# Tuning a nanobody against the exonuclease VII small subunit

The target is the small subunit of bacterial exodeoxyribonuclease VII, an enzyme that degrades single-stranded DNA.

Target sequence: MKEKESLASKIRKLEKIVDKLGQNPEIEEALELYETGVKTATSIRKYLESAQTKIRVLTADGEKTVEADKLGRKE

The starting binder is a 126-residue nanobody: EVQLVESGGGLVQAGDSLRLSCTASGRTSALVYLAWFRQAPGKEREFVSVIELLGGDTDYADSVRGRFSISADSAKNTVYLQMNSLKPEDTAVYYCAVARNGDDSLTIRESEYAHWGQGTQVTVSS

Predicted starting complex, target first:
Amino acid sequence: MKEKESLASKIRKLEKIVDKLGQNPEIEEALELYETGVKTATSIRKYLESAQTKIRVLTADGEKTVEADKLGRKE
Amino acid sequence: EVQLVESGGGLVQAGDSLRLSCTASGRTSALVYLAWFRQAPGKEREFVSVIELLGGDTDYADSVRGRFSISADSAKNTVYLQMNSLKPEDTAVYYCAVARNGDDSLTIRESEYAHWGQGTQVTVSS
């Protein structure tokens, strides 16, 4: 029901922050933009780590290997 | 500092539409979230809608989902709340509020918002 920030939205957010930093903002605004950028990048990294962990669990579980073999993938 | 000015409120009939505006001025370049809250007489202020200003994601309270739409015009530093199919239950003072950052998963809490407008009255008669 409630929408959360998507990965694509987080990437757009980071891109806009970099663009704004390139426009020579005042130092206080630049520091705030930088902080937001670091948090956004951390959020993206955490999302990707979670997805990678799910892939490892699926490949370690023997039930999932059958579908990968049918698609021409090993493991 | 940031200043917020709401406009667009008024008296309308049930079923009508209104568009509220919130214009931000001052130190606006690092703002991340802009939300609308509303407070009906005798009730606590409640979340209505939010937009993430940089990435464009939106969210809505269940009571308004499908009827209200939030959008932004970054060139004008203005966020709009389009309110369609208005009901008497939508009668309230509507406030805009902004935050420079917040929890990635939760942007609906009042405590996340540091700067608030003065509010605009919306009255929906039956």
């Amino acid at each position: 029901m409630k929408e959360k920030e998507s990965l694509a939205s987080k990437i757009r957010k980071l891109e806009k922050i970099v663009d704004k930093l390139g426009q020579n903002p005042e130092i206080e605004e630049a520091l705030e933009l930088y902080e937001t950028g670091v948090k956004t990048a951390t959020s993206i990294r955490k999302y990707l780590e979670s997805a990678q962990t799910k892939i490892r669990v699926l490949t370690a579980d023997g039930e999932k290997t059958v579908e990968a073999d049918k698609l021409g993938r090993k493991e | 500092e940031v200043q917020l000015v709401e406009s667009g409120g008024g008296l309308v009939q049930a079923g009508d539409s209104l568009r509220l505006s919130c214009t931000a001025s001052g130190r606006t370049s690092a703002l991340v979230y802009l939300a609308w809250f509303r407070q009906a007489p005798g009730k606590e202020r409640e979340f209505v809608s939010v937009i993430e200003l940089l990435g464009g994601d939106t969210d809505y309270a269940d009571s308004v989902r499908g009827r209200f739409s939030i959008s932004a015009d970054s060139a004008k530093n203005t966020v709009y709340l389009q309110m369609n199919s208005l009901k008497p239950e939508d009668t309230a003072v509507y406030y805009c509020a902004v935050a420079r950052n917040g929890d990635d998963s939760l942007t609906i809490r009042e405590s996340e918002y540091a700067h608030w407008g003065q509010g605009t009255q919306v009255t929906v008669s039956s």

The site combines the target's N-terminal loop (M1 to E5), a basic helical face (R12, K13, K16, K20) and an acidic helical stretch (E28, E29, E32), with hydrophobic I17 and L33 among the charges. Numbering runs sequentially along each chain, with no antibody scheme.

All structures and binding effects here are computed, not measured in a laboratory. Each candidate adds mutations to the template, the best design so far, and is compared with it.

## 1. E52D

In the binder's CDR2, E52 lies against target K13, close to the like charge of target E5. Predicted outcome: a gain of affinity.

D52 remains near E5 but forms a salt bridge with K13, which also gains a hydrogen bond from binder Y33. The shorter side chain probably positions its carboxylate better for the lysine. E52D enters the template.

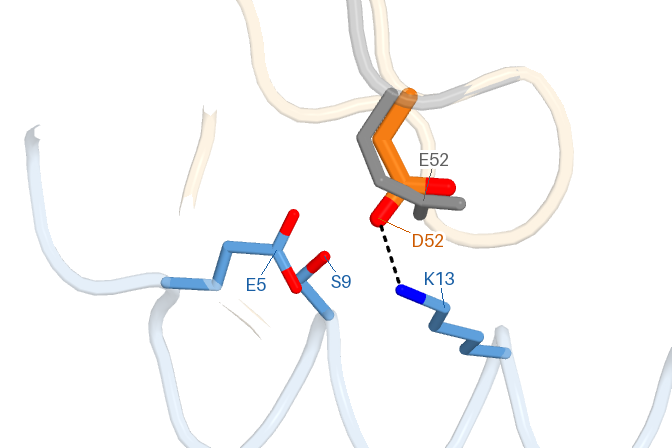
E52D beside target E5, S9 and K13, with the old side chain in gray, the new one in orange and target residues in blue. The close-ups each come from a single predicted structure, whose polar contacts are dashed; a bond that most other predictions lack is treated as absent in the text.

## 2. G55A and D104Y

The backbone of CDR2's G55 hydrogen-bonds to target S9 and R12. In CDR3, D104 pairs with target K10 and bonds to S43, but sits near acidic E5. Following these mutations, the complex shows improved predicted binding.

A55 keeps the R12 bond and rests against S9 and K13. Y104 lies along target K2, K4 and E5, while binder F47 and D59 reach M1. Added packing and relief from charge repulsion could both contribute. Both mutations carry forward.

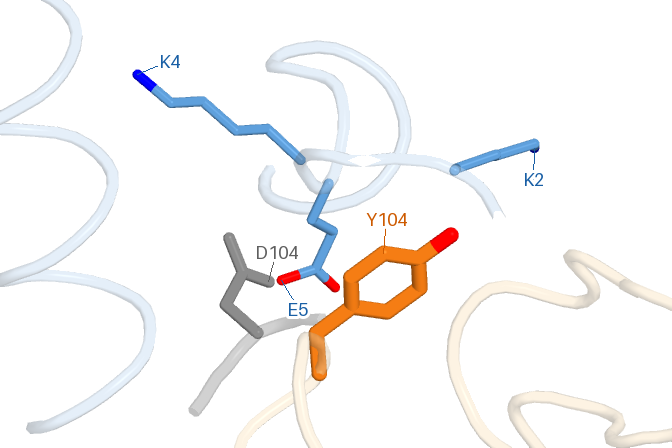
D104Y with target K2, K4 and E5, the old binder overlaid on the new pose.

## 3. T58I and R100G

CDR2's T58 has no lasting target contact, whereas CDR3's R100 forms a salt bridge with target E32. Under this pair, predicted binding is worse.

Neither new residue engages the target, and the backbone bonds from binder T28 and S29 to target E29 disappear. Losing the arginine plausibly loosens the hold on the acidic stretch, though T58I may contribute. The template stands.

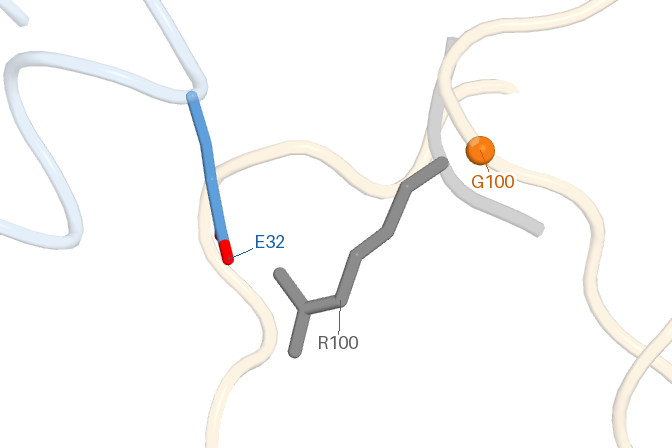
R100G near target E32.

## 4. R27L and D57Y

CDR1's R27 leans on target E29, and CDR2's D57 has a hydrogen bond to target S9 and a salt bridge with R12. Predicted outcome: a large loss of affinity.

The candidate cannot be placed reliably, so its contacts are unknown. Each mutation removes a charge that complements the nearby target surface, and either might be responsible. Both are dropped.

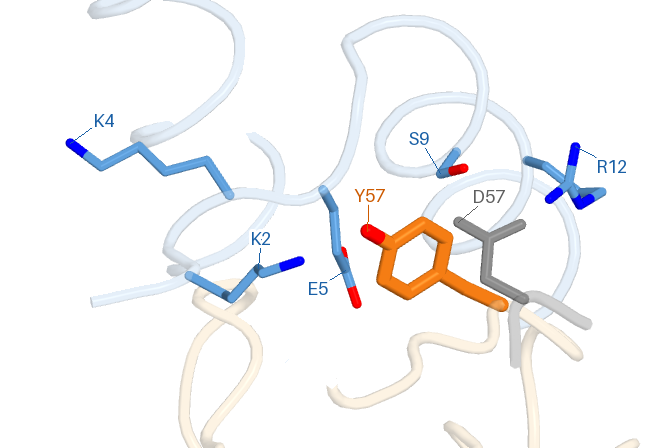
D57Y with target K2, K4, E5, S9 and R12.

## 5. V32I and D52G

V32 in CDR1 only grazes target K13 and T36, while D52 holds its salt bridge to K13. Following these mutations, modelled binding is severely impaired.

I32 settles against T36, but G52 offers no contact, and binder D57 loses its bridge to target R12. Removing the carboxylate probably unsettles CDR2, although the bulkier isoleucine cannot be cleared. Neither is kept.

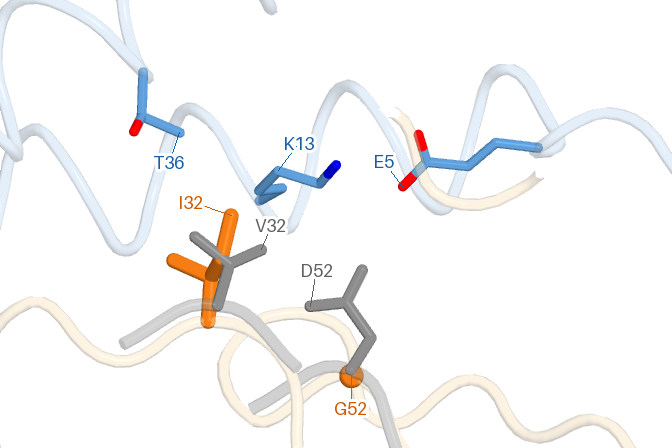
V32I and D52G with target E5, K13 and T36.

## 6. T28V and L54I

T28 in CDR1 bonds through its backbone to target E29. L54 in CDR2 nestles among target K13, K16, I17 and K20. Under this pair, predicted binding is far worse.

No trustworthy pose emerges. Both new residues are β-branched and nonpolar: isoleucine may fit leucine's niche poorly, or CDR1 may miss the threonine hydroxyl. The template is unchanged.

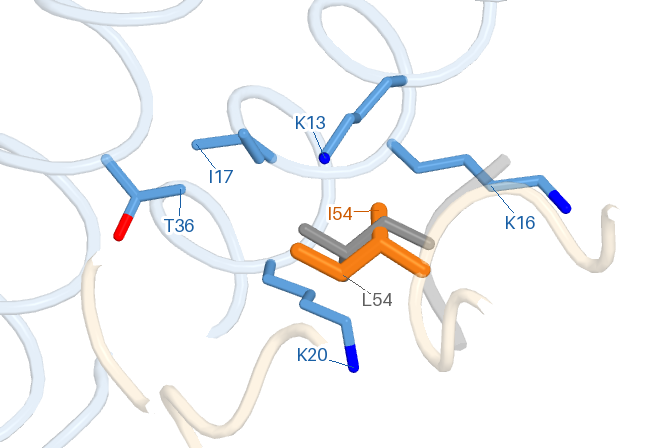
L54I with target K13, K16, I17, K20 and T36.

## 7. T58P and N101G

T58 makes no persistent contact, and CDR3's N101 hydrogen-bonds to target T36. Predicted outcome: a gain of affinity.

P58 just brushes target K2, and G101 gives up the T36 bond. The additions come elsewhere: binder D52 packs against K13, D59 against K2, and framework Y60 forms a backbone-to-backbone bond with M1. Proline may steady its segment, or glycine may let CDR3 relax, but their effects cannot be separated. Both join the template.

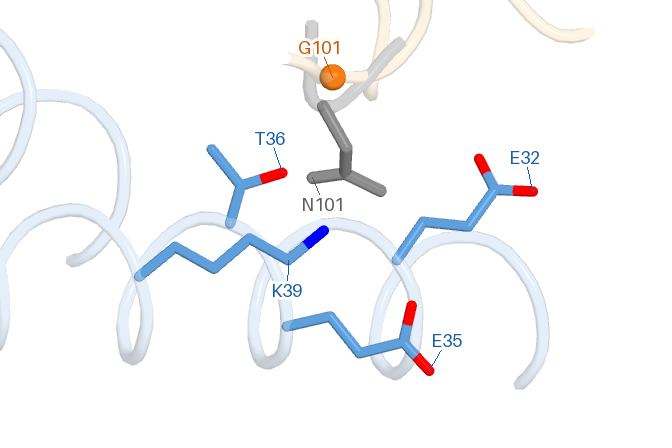
N101G with target E32, E35, T36 and K39.

## 8. D57E and R100L

D57 engages target S9 and R12, and R100 lies against target E32 in a salt bridge. Following these mutations, the complex shows impaired predicted binding.

E57 pairs with both K2 and R12 but loses S9. L100 only skims E32 and T36, and binder R27 loses its own bridge to E32. As in candidate 3, removing R100 is a likely cost, again with a second mutation confounding it. Both are discarded.

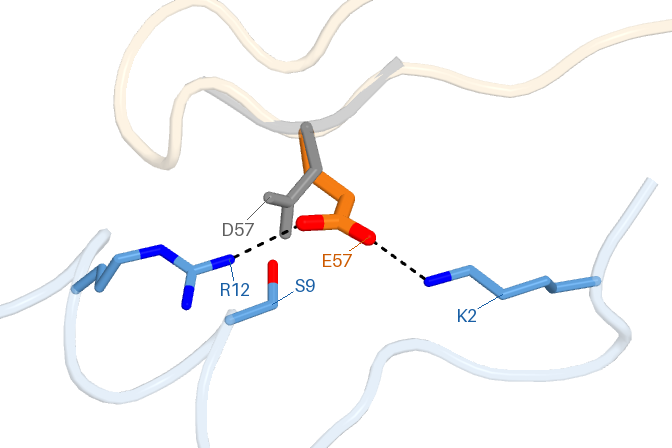
D57E with target K2, S9 and R12.

## 9. I108P

CDR3's I108 rests against target M1. Under I108P, predicted binding is far worse.

Proline hardly reaches M1, and binder Y60, D62 and Y104 lose their contacts with it too. The isoleucine seems to help seat the target's N-terminus, though proline could also distort CDR3. I108 stays.

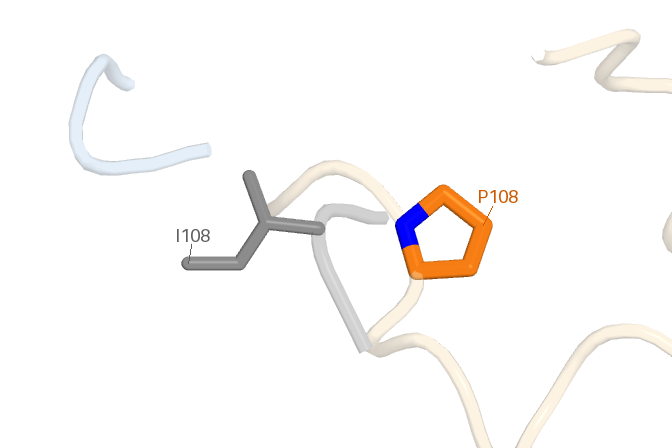
I108P, with the old binder overlaid on the new pose and no target residue near enough to draw.

## 10. S29A

CDR1's S29 touches target E29 and makes backbone hydrogen bonds to K20 and E29. Predicted outcome: essentially no change in affinity.

A29 keeps all these contacts, suggesting that the hydroxyl is dispensable. The template retains serine.

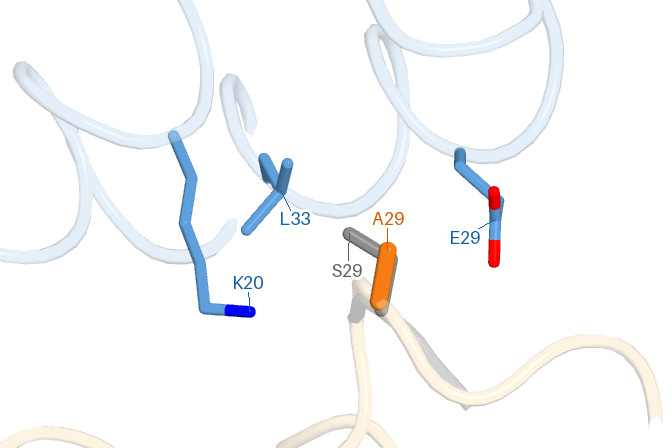
S29A with target K20, E29 and L33.

## 11. A30L and D57N

A30 in CDR1 sits against target E32 and L33, and D57 engages target S9 and R12. Following these mutations, modelled binding is severely impaired.

L30 adds contact with E29, but the binder's R27 bridge to E32 and S29 bond to E29 vanish. Neutral N57 keeps S9 and loses the R12 bridge. Crowding at position 30 and lost charge at 57 are both plausible causes. Neither mutation is kept.

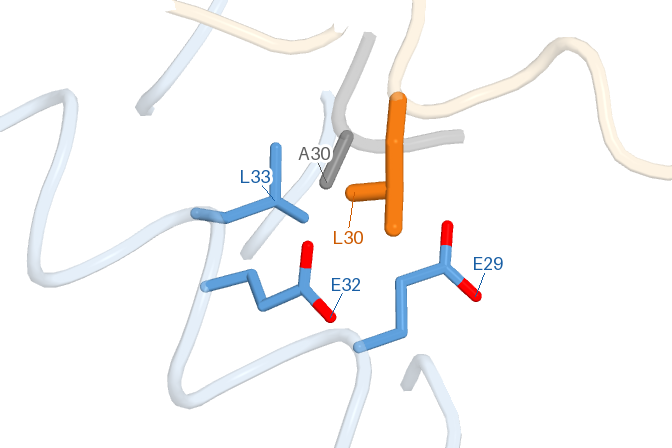
A30L with target E29, E32 and L33.

## 12. Y104D

Y104 now covers target M1, K2, K4 and E5, and this mutation restores the starting aspartate. Under Y104D, predicted binding is far worse.

D104 finds a salt bridge with K13 but sits near E5's negative charge, and binder F47, Y60 and D62 lose M1. This isolates the tyrosine's value in the current template, where its broad ring probably holds the N-terminal loop in place. Y104 stays.

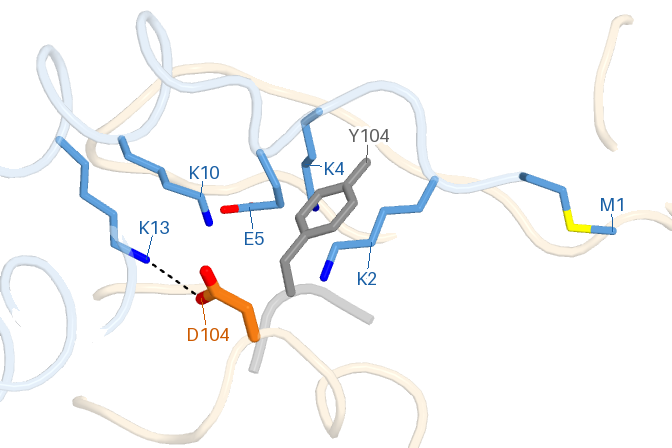
Y104D with target M1, K2, K4, E5, K10 and K13.

## 13. S29L

S29, with its backbone bonds to target K20 and E29, becomes a larger, hydrophobic residue. Predicted outcome: about the same affinity.

L29 preserves both bonds and packs against K20, P25 and L33, without evident benefit. Together with S29A, this suggests the position works mainly through its backbone. The template is unchanged.

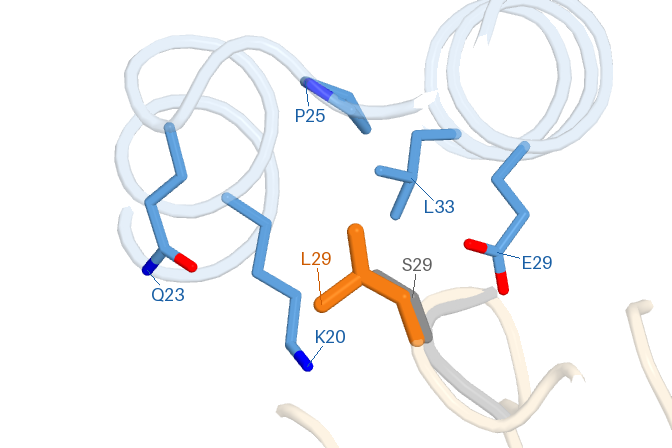
S29L with target K20, Q23, P25, E29 and L33.

## 14. Y33R

CDR1's Y33 hydrogen-bonds to target K13. Following Y33R, the complex shows greatly impaired predicted binding.

R33 brings a positive charge next to K13, and the pose shifts. Binder D52 and A55 no longer pack against that lysine, and A30 leaves target L33. Repulsion is the likely cause, perhaps compounded by losing the ring. Y33 stays.

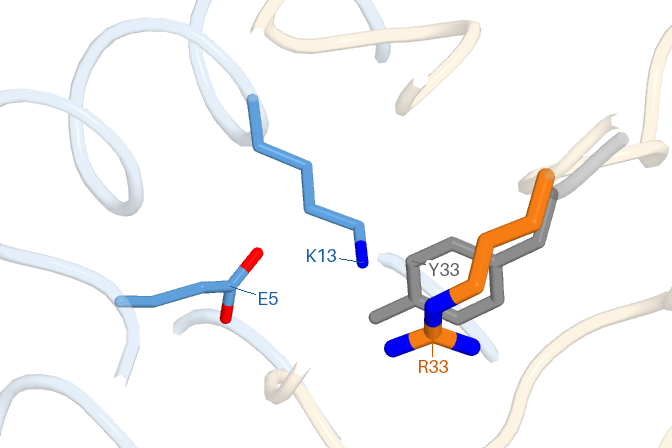
Y33R with target E5 and K13.

## 15. D57Y and S105T

D57 holds target S9 and R12, while CDR3's S105 lightly touches target E3. Under this pair, predicted binding is far worse.

Y57 trades its partners for E5 and the backbone of K4, and T105 makes no stable contact. Binder F47 and Y60 lose M1, and D59 loses its bond to K2. Every candidate replacing D57 so far fares worse, hinting that aspartate fits best, but each carries a second mutation. Both changes are dropped.

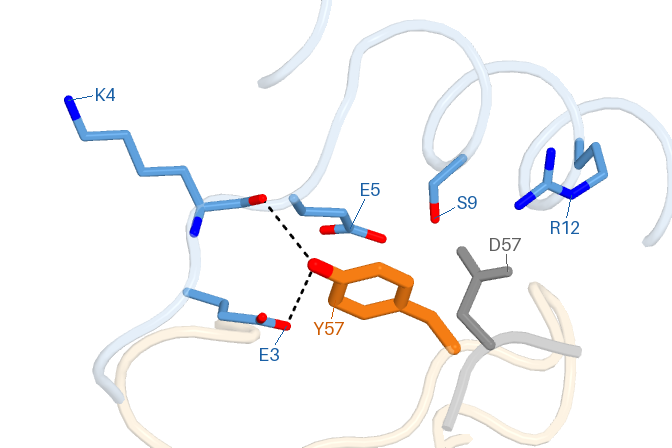
D57Y with target E3, K4, E5, S9 and R12.

## 16. L54Q and D59L

L54 fills its niche among target K13, K16, I17 and K20. Also in CDR2, D59 touches target M1 and K2 and bonds to the K2 backbone. Predicted outcome: a large loss of affinity.

The pose is too uncertain to interpret. Glutamine may be too polar for I17 and the lysines' carbon chains, while leucine cannot make D59's side-chain hydrogen bond. Neither is adopted.

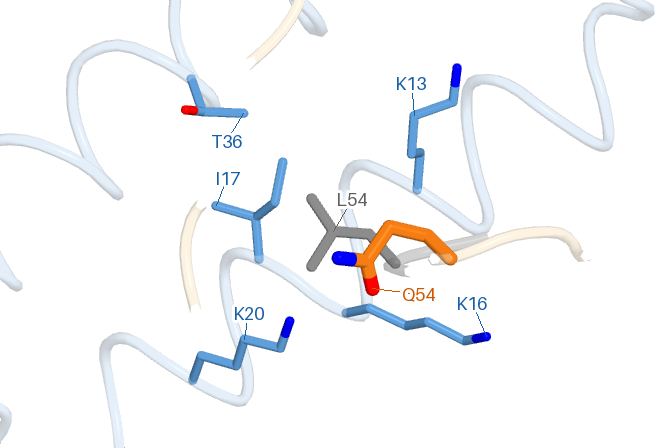
L54Q with target K13, K16, I17, K20 and T36.

## What this target wants

The best design is candidate 7, carrying E52D, G55A, T58P, N101G and D104Y. Its predicted binding is far better than the start's, with moderate confidence in the modelled interface.

Final sequence: EVQLVESGGGLVQAGDSLRLSCTASGRTSALVYLAWFRQAPGKEREFVSVIDLLAGDPDYADSVRGRFSISADSAKNTVYLQMNSLKPEDTAVYYCAVARGGDYSLTIRESEYAHWGQGTQVTVSS

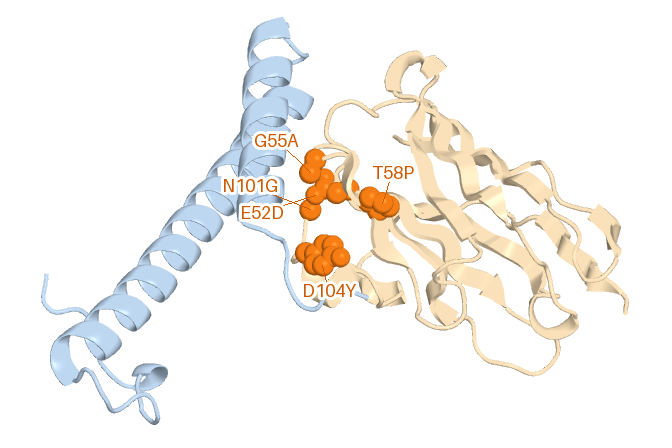
The final complex, with the target in pale blue, the binder in pale orange and side chains that differ from the start as orange spheres.

On the target's basic helix, the predictions favor a short acid at binder position 52 and tyrosine at 33, both meeting K13. Around the target's N-terminus, they favor aromatic Y104 and hydrophobic I108, supported by binder F47, D59, Y60 and D62. Single mutations back the choices at 33, 52, 104 and 108.

Paired mutations more tentatively favor D57 facing target R12, L54 against I17 and its neighboring lysines, arginines at 27 and 100 facing E32, and small A30 beside L33. Binder position 29 accepts serine, alanine or leucine, keeping its backbone bonds with each.

The predictions argue against a positive charge at 33, aspartate at 104, proline at 108, and removing the charges that pair with target R12, K13 and E32. A new local contact brings no predicted benefit in these candidates when the hold on M1 or the acidic stretch slips.